Review of minibinder variants against Lacticaseibacillus acetyl-CoA carboxylase

Target sequence, possibly a single domain of the enzyme: MSKDGDIINARIDQLFLRRSHTRYWITLVDDRYNHSYNFFFNIIPQKQRHRSIPLHSLPSGDLARLEATLTAIRHHTQLSIEIRGFQGLRWPSDGNLIQKRRRADEA

Starting binder, 73 residues: SKAMYALLDKLNAMIDDSFLKEMKAYFEREAGRTGKSKEENVNYIKATISLAVYNYFEELEAAAAGGGESENQ

Here is the predicted structure of the unmutated complex.
């Protein structure tokens, strides 16, 4: 299990309190300004505003490390992982698109 | 886009020595609460700023392109 995945999964466990009527999901962002892959934990409690809490960041460019981290997260939790900012980029392992759906203007 | 990066430059420039001094008590509390270094907490602020700006420009682009409902799936 990757070190990055262990950090993220431990922080997920601290934040995922499983409160009723609360939405939880994870976002992975390719932050090209800061040159990092940023993971966020999202919480929308009933009748409250959406919070995005930073979990961990990886340096950009290491897609193999990112893929291993995602695998560790997916093995640990059933929370959805929203992927953003990876349009047109593909996993080196299998050539599949990293982000299969663009936001509003994707074809 | 150029406008997005210009905004990011301005917002990240506000994270200067004066800001960090004013936020000293906040960073000391967060370090005590989370075990994270001051540097890690500053980096999380920068990542959070980038996410907010990215979301804002996505909303602007979706509104301009669709003229209807904004979506982030």
């Amino acid at each position: 299990m990757s070190k990055d995945g262990d950090i993220i999964n431990a922080r997920i466990d601290q934040l995922f309190l499983r409160r009723s009527h609360t939405r939880y999901w994870i976002t992975l962002v390719d932050d090209r300004y800061n040159h990092s892959y940023n993971f966020f934990f999202n919480i929308i409690p009933q009748k409250q505003r959406h919070r995005s809490i930073p979990l961990h960041s990886l340096p950009s460019g290491d897609l193999a490390r990112l893929e291993a981290t995602l695998t560790a997260i997916r093995h640990h939790t059933q929370l959805s992982i929203e992927i953003r900012g990876f349009q047109g980029l593909r996993w080196p392992s299998d050539g599949n698109l990293i982000q299969k759906r663009r936001r509003a203007d994707e074809a | 886009s150029k406008a997005m990066y210009a905004l990011l430059d301005k917002l990240n420039a506000m994270i200067d020595d004066s800001f960090l001094k004013e936020m000293k008590a906040y960073f000391e509390r967060e370090a005590g609460r989370t075990g994270k270094s001051k540097e890690e907490n500053v980096n999380y602020i920068k990542a959070t700023i980038s996410l907010a700006v990215y979301n804002y420009f996505e909303e602007l682009e979706a509104a301009a392109a669709g003229g209807g409902e904004s979506e982030n799936q």

The site on this acetyl-CoA carboxylase is a strand surface bordered by a loop and a helix. Binder helix 3 lies across target N38, F40 and P54, with salt bridges to target R11 at one end and R84 and R103 at the other. Binder helix 1 meets the target loop at Y33. All structures and binding effects here are computed, and confirming them would take experiments. Each mutant is built on the best design so far, the incumbent, and compared with it.

1. Introduced into the binder, A47->Q gives a predicted affinity that is severely compromised. The alanine, on helix 3, rests against target N38. The mutant cannot be placed reliably, so a poor fit for the long, polar glutamine is only an inference.

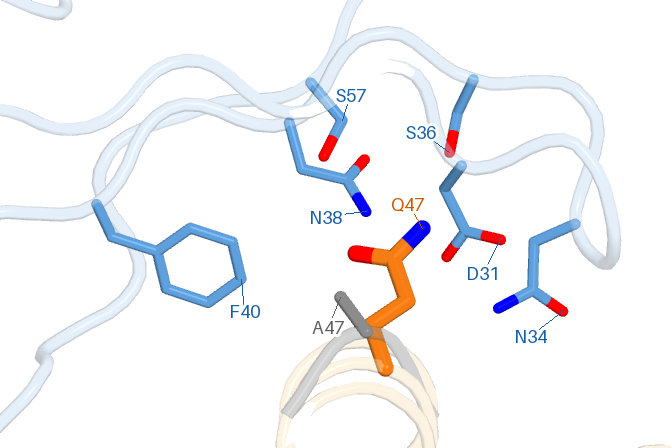
A47->Q overlaid on the earlier pose, with the old side chain gray, the new one orange and target residues, including N38 and F40, blue. These views use one predicted model apiece and draw its polar contacts as dashes; only those that persist from model to model count as bonds in the text.

2. With S50->T/N55->Q, the binder is expected to bind far less avidly. In the incumbent, S50 hydrogen-bonds to target D31 and N34, and N55 to target R84. No dependable pose emerges, suggesting that side-chain shape matters at one or both helix 3 positions.

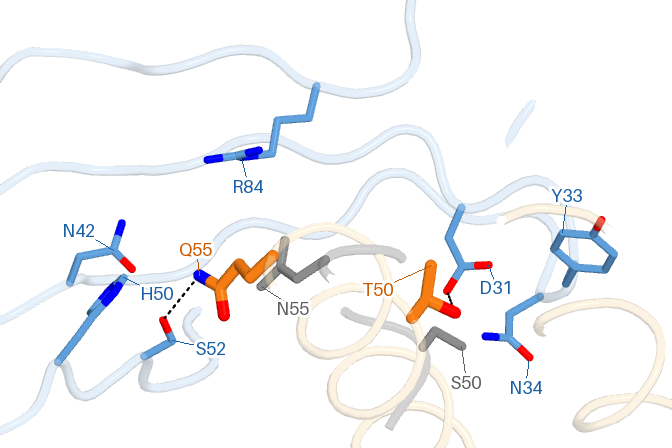
S50->T/N55->Q with target D31, N34 and R84.

3. Y54->K is predicted to reduce affinity sharply. This helix 3 tyrosine only grazes target R84, and the mutant's placement is uncertain. Repulsion between lysine and that arginine is plausible, but so light a contact hardly explains the loss.

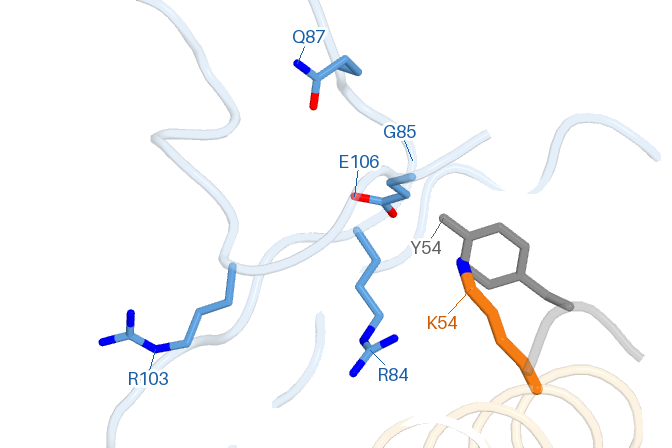
Y54->K with target R84 and R103.

4. K46->M, on helix 3, leaves computed affinity badly compromised. The lysine just brushes target N34, and removing its charge leaves no trustworthy pose. The contacts do not account for this result.

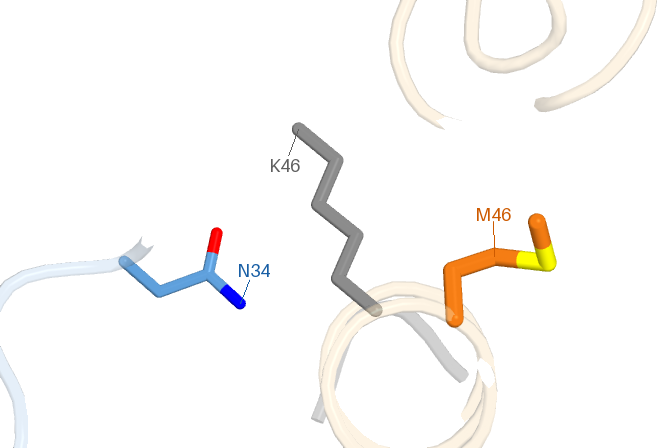
K46->M overlaid on the earlier pose, beside target N34.

5. With Y54->F/E58->Q, the modelled binder holds the target far less avidly. Glutamine cannot keep the salt bridges from binder E58 to target R84 and R103, and phenylalanine lacks the tyrosine hydroxyl. The pose is unresolved and the two effects cannot be separated.

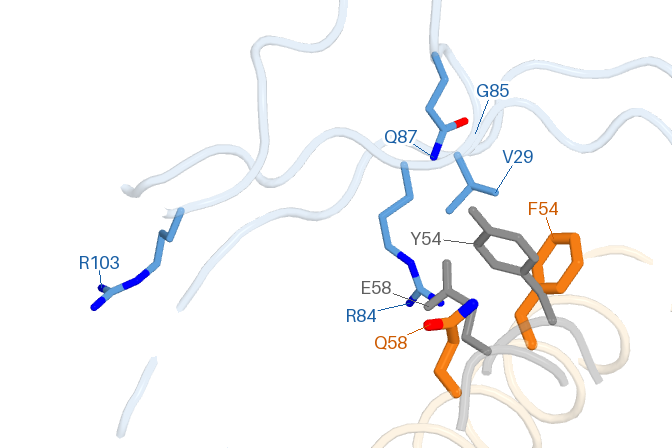
Y54->F/E58->Q with target V29, R84 and R103.

6. A31->Y is predicted to enhance affinity greatly. The helix 2 alanine has no lasting target contact, whereas tyrosine lies against target I53, probably extending the hydrophobic interface. Binder E30 gains a salt bridge to target R51, although binder R33 now sits near the similarly charged target R11. This mutant becomes the incumbent.

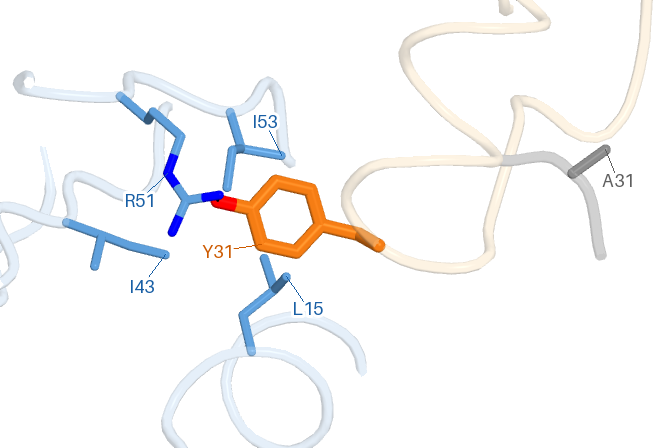
A31->Y, the old binder overlaid on the new pose, with target L15, R51 and I53.

7. Introduced into helix 3, Y44->L compromises predicted affinity. Tyrosine touches target P54 and hydrogen-bonds to target R11. Leucine keeps the proline contact and reaches target H56, but the hydrogen bond and binder E40's salt bridge to target R11 both disappear, which may explain the cost.

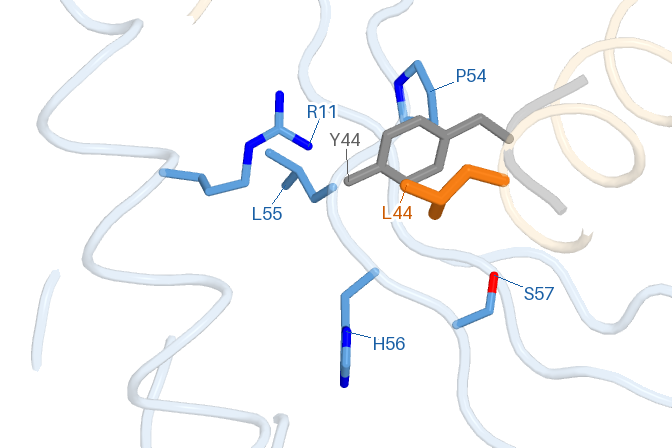
Y44->L with target R11, P54 and H56.

8. With A47->I, the binder is expected to bind much as before. Isoleucine retains the contacts with target N38 and F40 and adds P54, so there appears to be room for a larger aliphatic group. The incumbent keeps alanine.

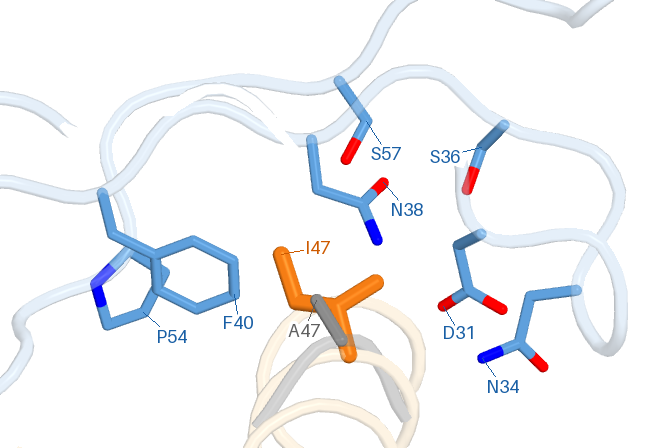
A47->I with target N38, F40 and P54.

9. Y31->W/E40->Q is predicted to reduce affinity. Tryptophan still meets target I53, but glutamine on helix 3 gives up the salt bridge to target R11. The lost charge pair is a plausible cause, though the larger ring may contribute.

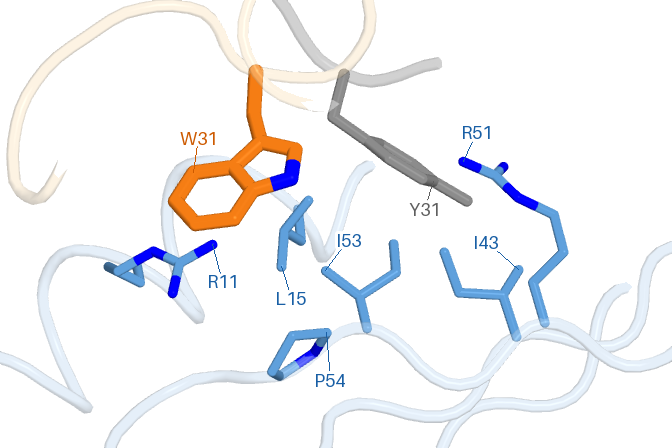
Y31->W with target L15, I53 and P54.

10. Together, R33->L/Y44->L improve computed affinity, and both are carried forward. Loop residue L33 touches target R11 without the arginine's repelling charge. Binder L44 and F27 lie against target P54, and the backbones of binder Y31 and G32 gain hydrogen bonds to target Q14. Since Y44->L alone is unfavorable, R33->L makes the difference here, probably by relieving repulsion.

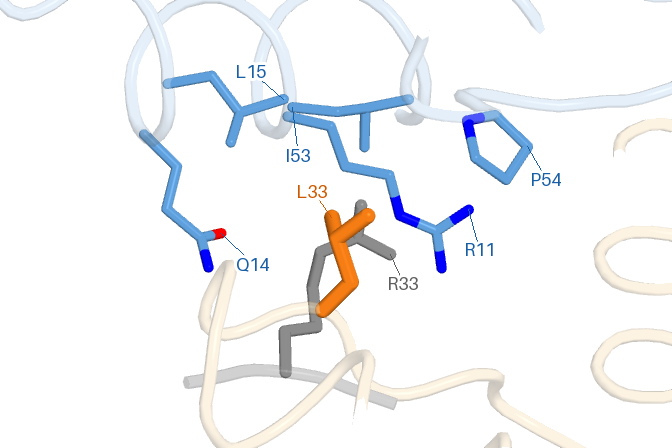
R33->L with target R11, Q14 and P54.

11. With F27->M/E40->L, the binder is modelled as binding less avidly. Methionine on helix 2 preserves the contact with target P54, but leucine trades the salt bridge to target R11 for a glancing touch on that proline. The backbone bonds to target Q14 also go, so lost polar anchoring may be responsible.

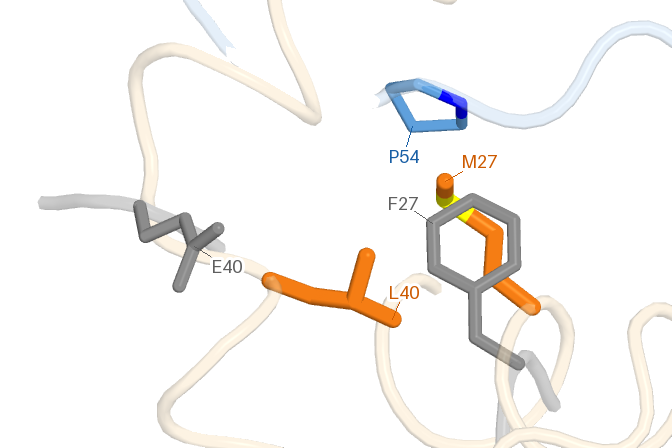
F27->M/E40->L, the old binder overlaid on the new pose, with target P54.

12. K46->Y/L51->E is predicted to lower affinity. Binder position 46 exchanges packing against target N34 for a backbone hydrogen bond. On the same helix, E51 stays against target F40 and pairs with target R84, while binder Y54 loses target V29 and D31. The new salt bridge may not repay those losses and the burial of a charge.

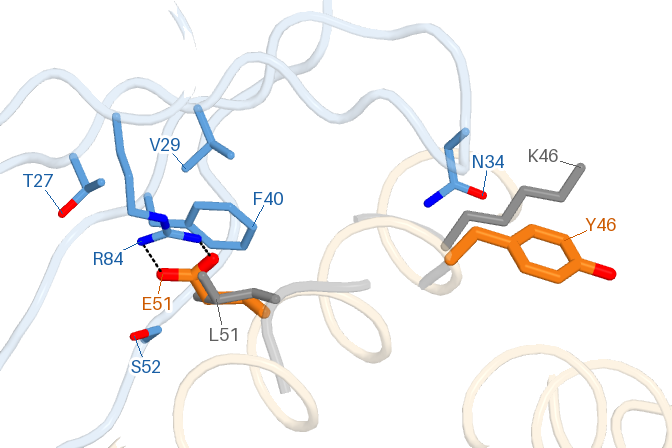
K46->Y/L51->E with target N34, F40 and R84.

13. S50->R gives a severely compromised predicted affinity. Serine hydrogen-bonds to target D31 and N34. Arginine forms a salt bridge with that aspartate, but the pose shifts and binder D9 loses contacts with target Y33. The long side chain probably does not fit beneath the target loop.

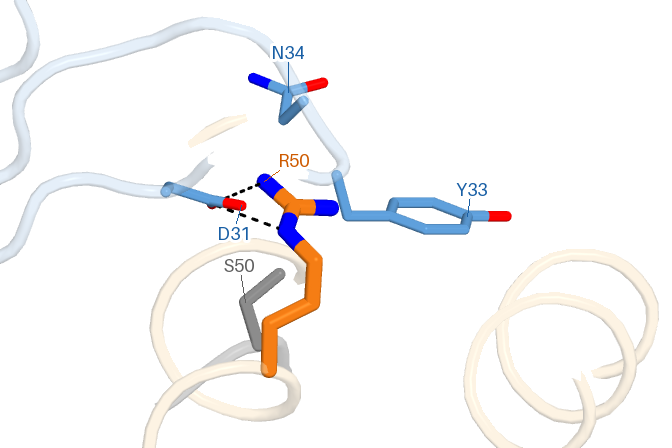
S50->R with target D31, Y33 and N34.

14. With V42->T, the binder is expected to bind about as before. Neither side chain at this helix 3 position engages the target steadily, and contact changes elsewhere have little net effect. Valine stays.

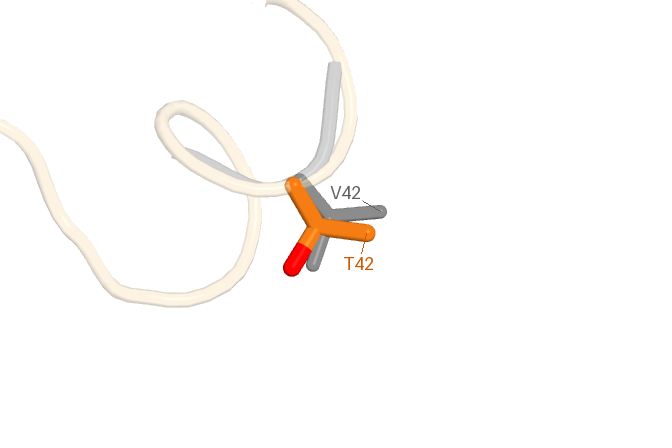
V42->T, with no target residue near enough to draw.

15. K36->L/I45->V is predicted to enhance affinity, making this the incumbent. Neither original residue contacts the target steadily, nor does V45 on helix 3, and loop residue L36 only skims target R11. Binder L44 gains target H56. Less positive charge near target R11 may help, but the contacts explain little and neither mutation is tested alone.

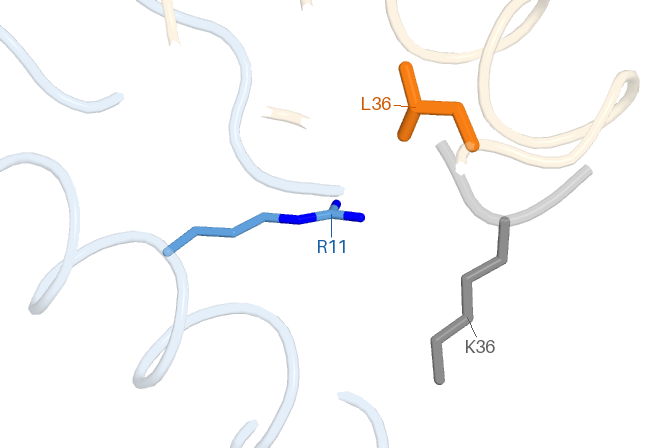
K36->L with target R11.

16. Introduced together, L33->H/L51->F conserve computed affinity. Histidine stays against target R11 and hydrogen-bonds to the target P54 backbone. Phenylalanine spreads from target F40 to T27, V29, S52 and R84. Lost hydrogen bonds to target Q14 and N34 may offset these gains, and the incumbent stands.

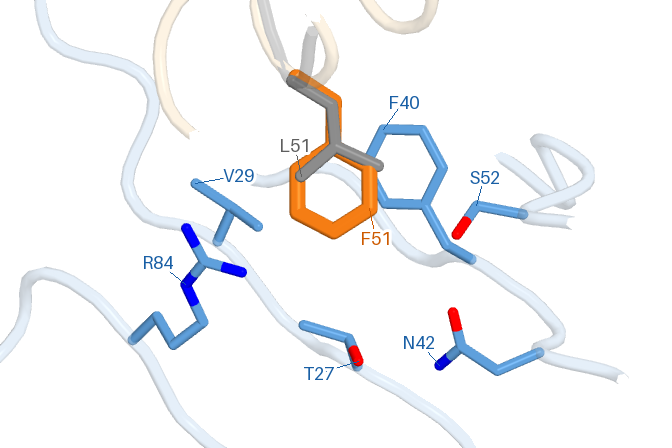
L51->F with target T27, V29, F40, S52 and R84.

17. With Y31->M/A47->H, the binder is expected to bind less avidly. Methionine keeps target I53 but loses the backbone bond to target Q14. Histidine stays on target N38, leaves F40, touches N34 and hydrogen-bonds to S36. Either change could be the costly one.

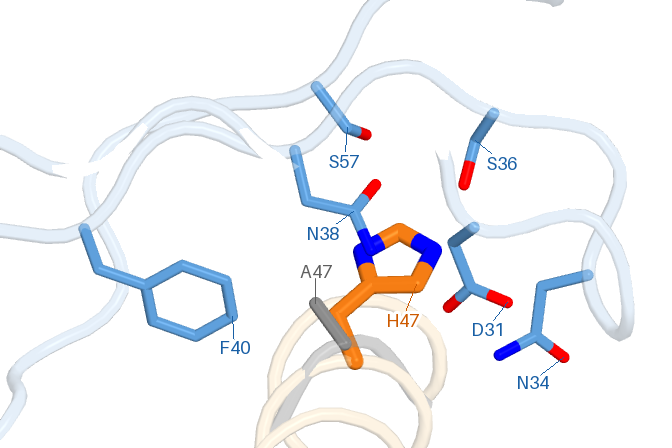
A47->H with target N34, S36, N38 and F40.

18. Y31->A/L44->Y, restoring two starting residues, is predicted to reduce affinity greatly. Binder Y44 regains hydrogen bonds to target R11 and the L55 backbone. Binder A31 still touches target I53 but loses the bond to target Q14. Mutant 6 suggests the missing ring at position 31 matters, though this pair does not isolate it.

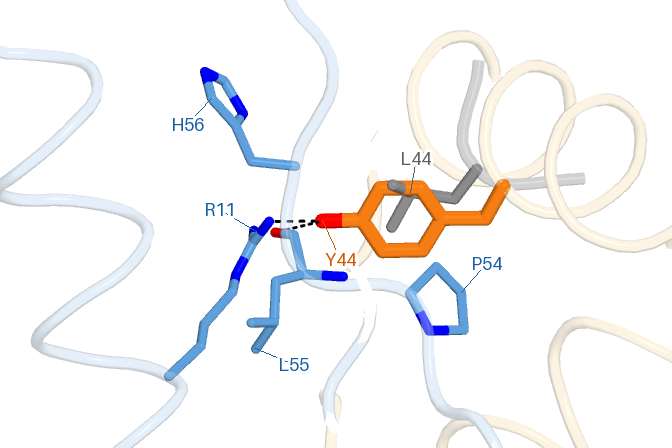
L44->Y with target R11, P54, L55 and H56.

19. V42->T/Y54->F leaves predicted affinity essentially conserved and is not carried forward. Threonine makes no steady target contact. Phenylalanine still covers target V29 and D31 without tyrosine's hydrogen bonds to target D31 and the Y33 backbone, so the hydroxyl seems dispensable here. That hints at E58->Q as the problem in mutant 5, although the backgrounds differ.

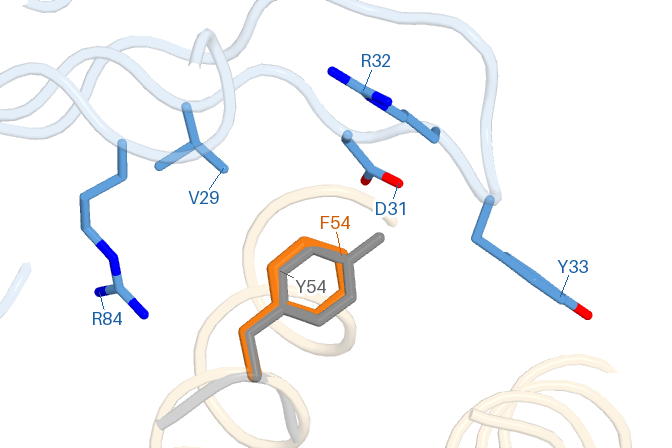
Y54->F with target V29, D31 and Y33.

The best design overall is mutant 15, which carries A31->Y/R33->L/K36->L/Y44->L/I45->V. It has a confidently modelled interface and is predicted to bind far better than the start.

Its sequence: SKAMYALLDKLNAMIDDSFLKEMKAYFEREYGLTGLSKEENVNLVKATISLAVYNYFEELEAAAAGGGESENQ

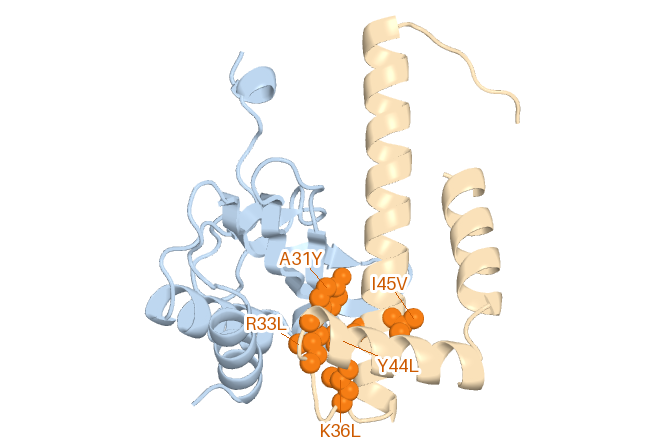
The final complex, with the target pale blue, the binder pale orange and side chains that differ from the start as orange spheres.

For this target, the predictions favor a nonpolar binder face over target F40, I53 and P54. Tyrosine at binder position 31, against target I53, is the clearest single gain. Binder F27 and L44 cover target P54, though L44 is favorable only in company with the replacement of binder R33. Along helix 3, position 47 accepts alanine or isoleucine, and paired mutations suggest that 51 accepts leucine or phenylalanine and 54 tyrosine or phenylalanine.

Around that face, the predictions favor keeping the small S50 of the binder against target D31 and N34, the acidic binder E40 and E58 opposite target R11 and R84, and uncharged binder loop residues at 33 and 36. Binder K46 is worth retaining, though its role is unexplained, as is N55, which is never changed alone. The binder changes to avoid are glutamine at 47, arginine at 50, lysine at 54 and, less certainly, histidine at 47 and glutamate at 51. An added salt bridge does not improve predicted binding in either mutant where the surrounding fit is disturbed.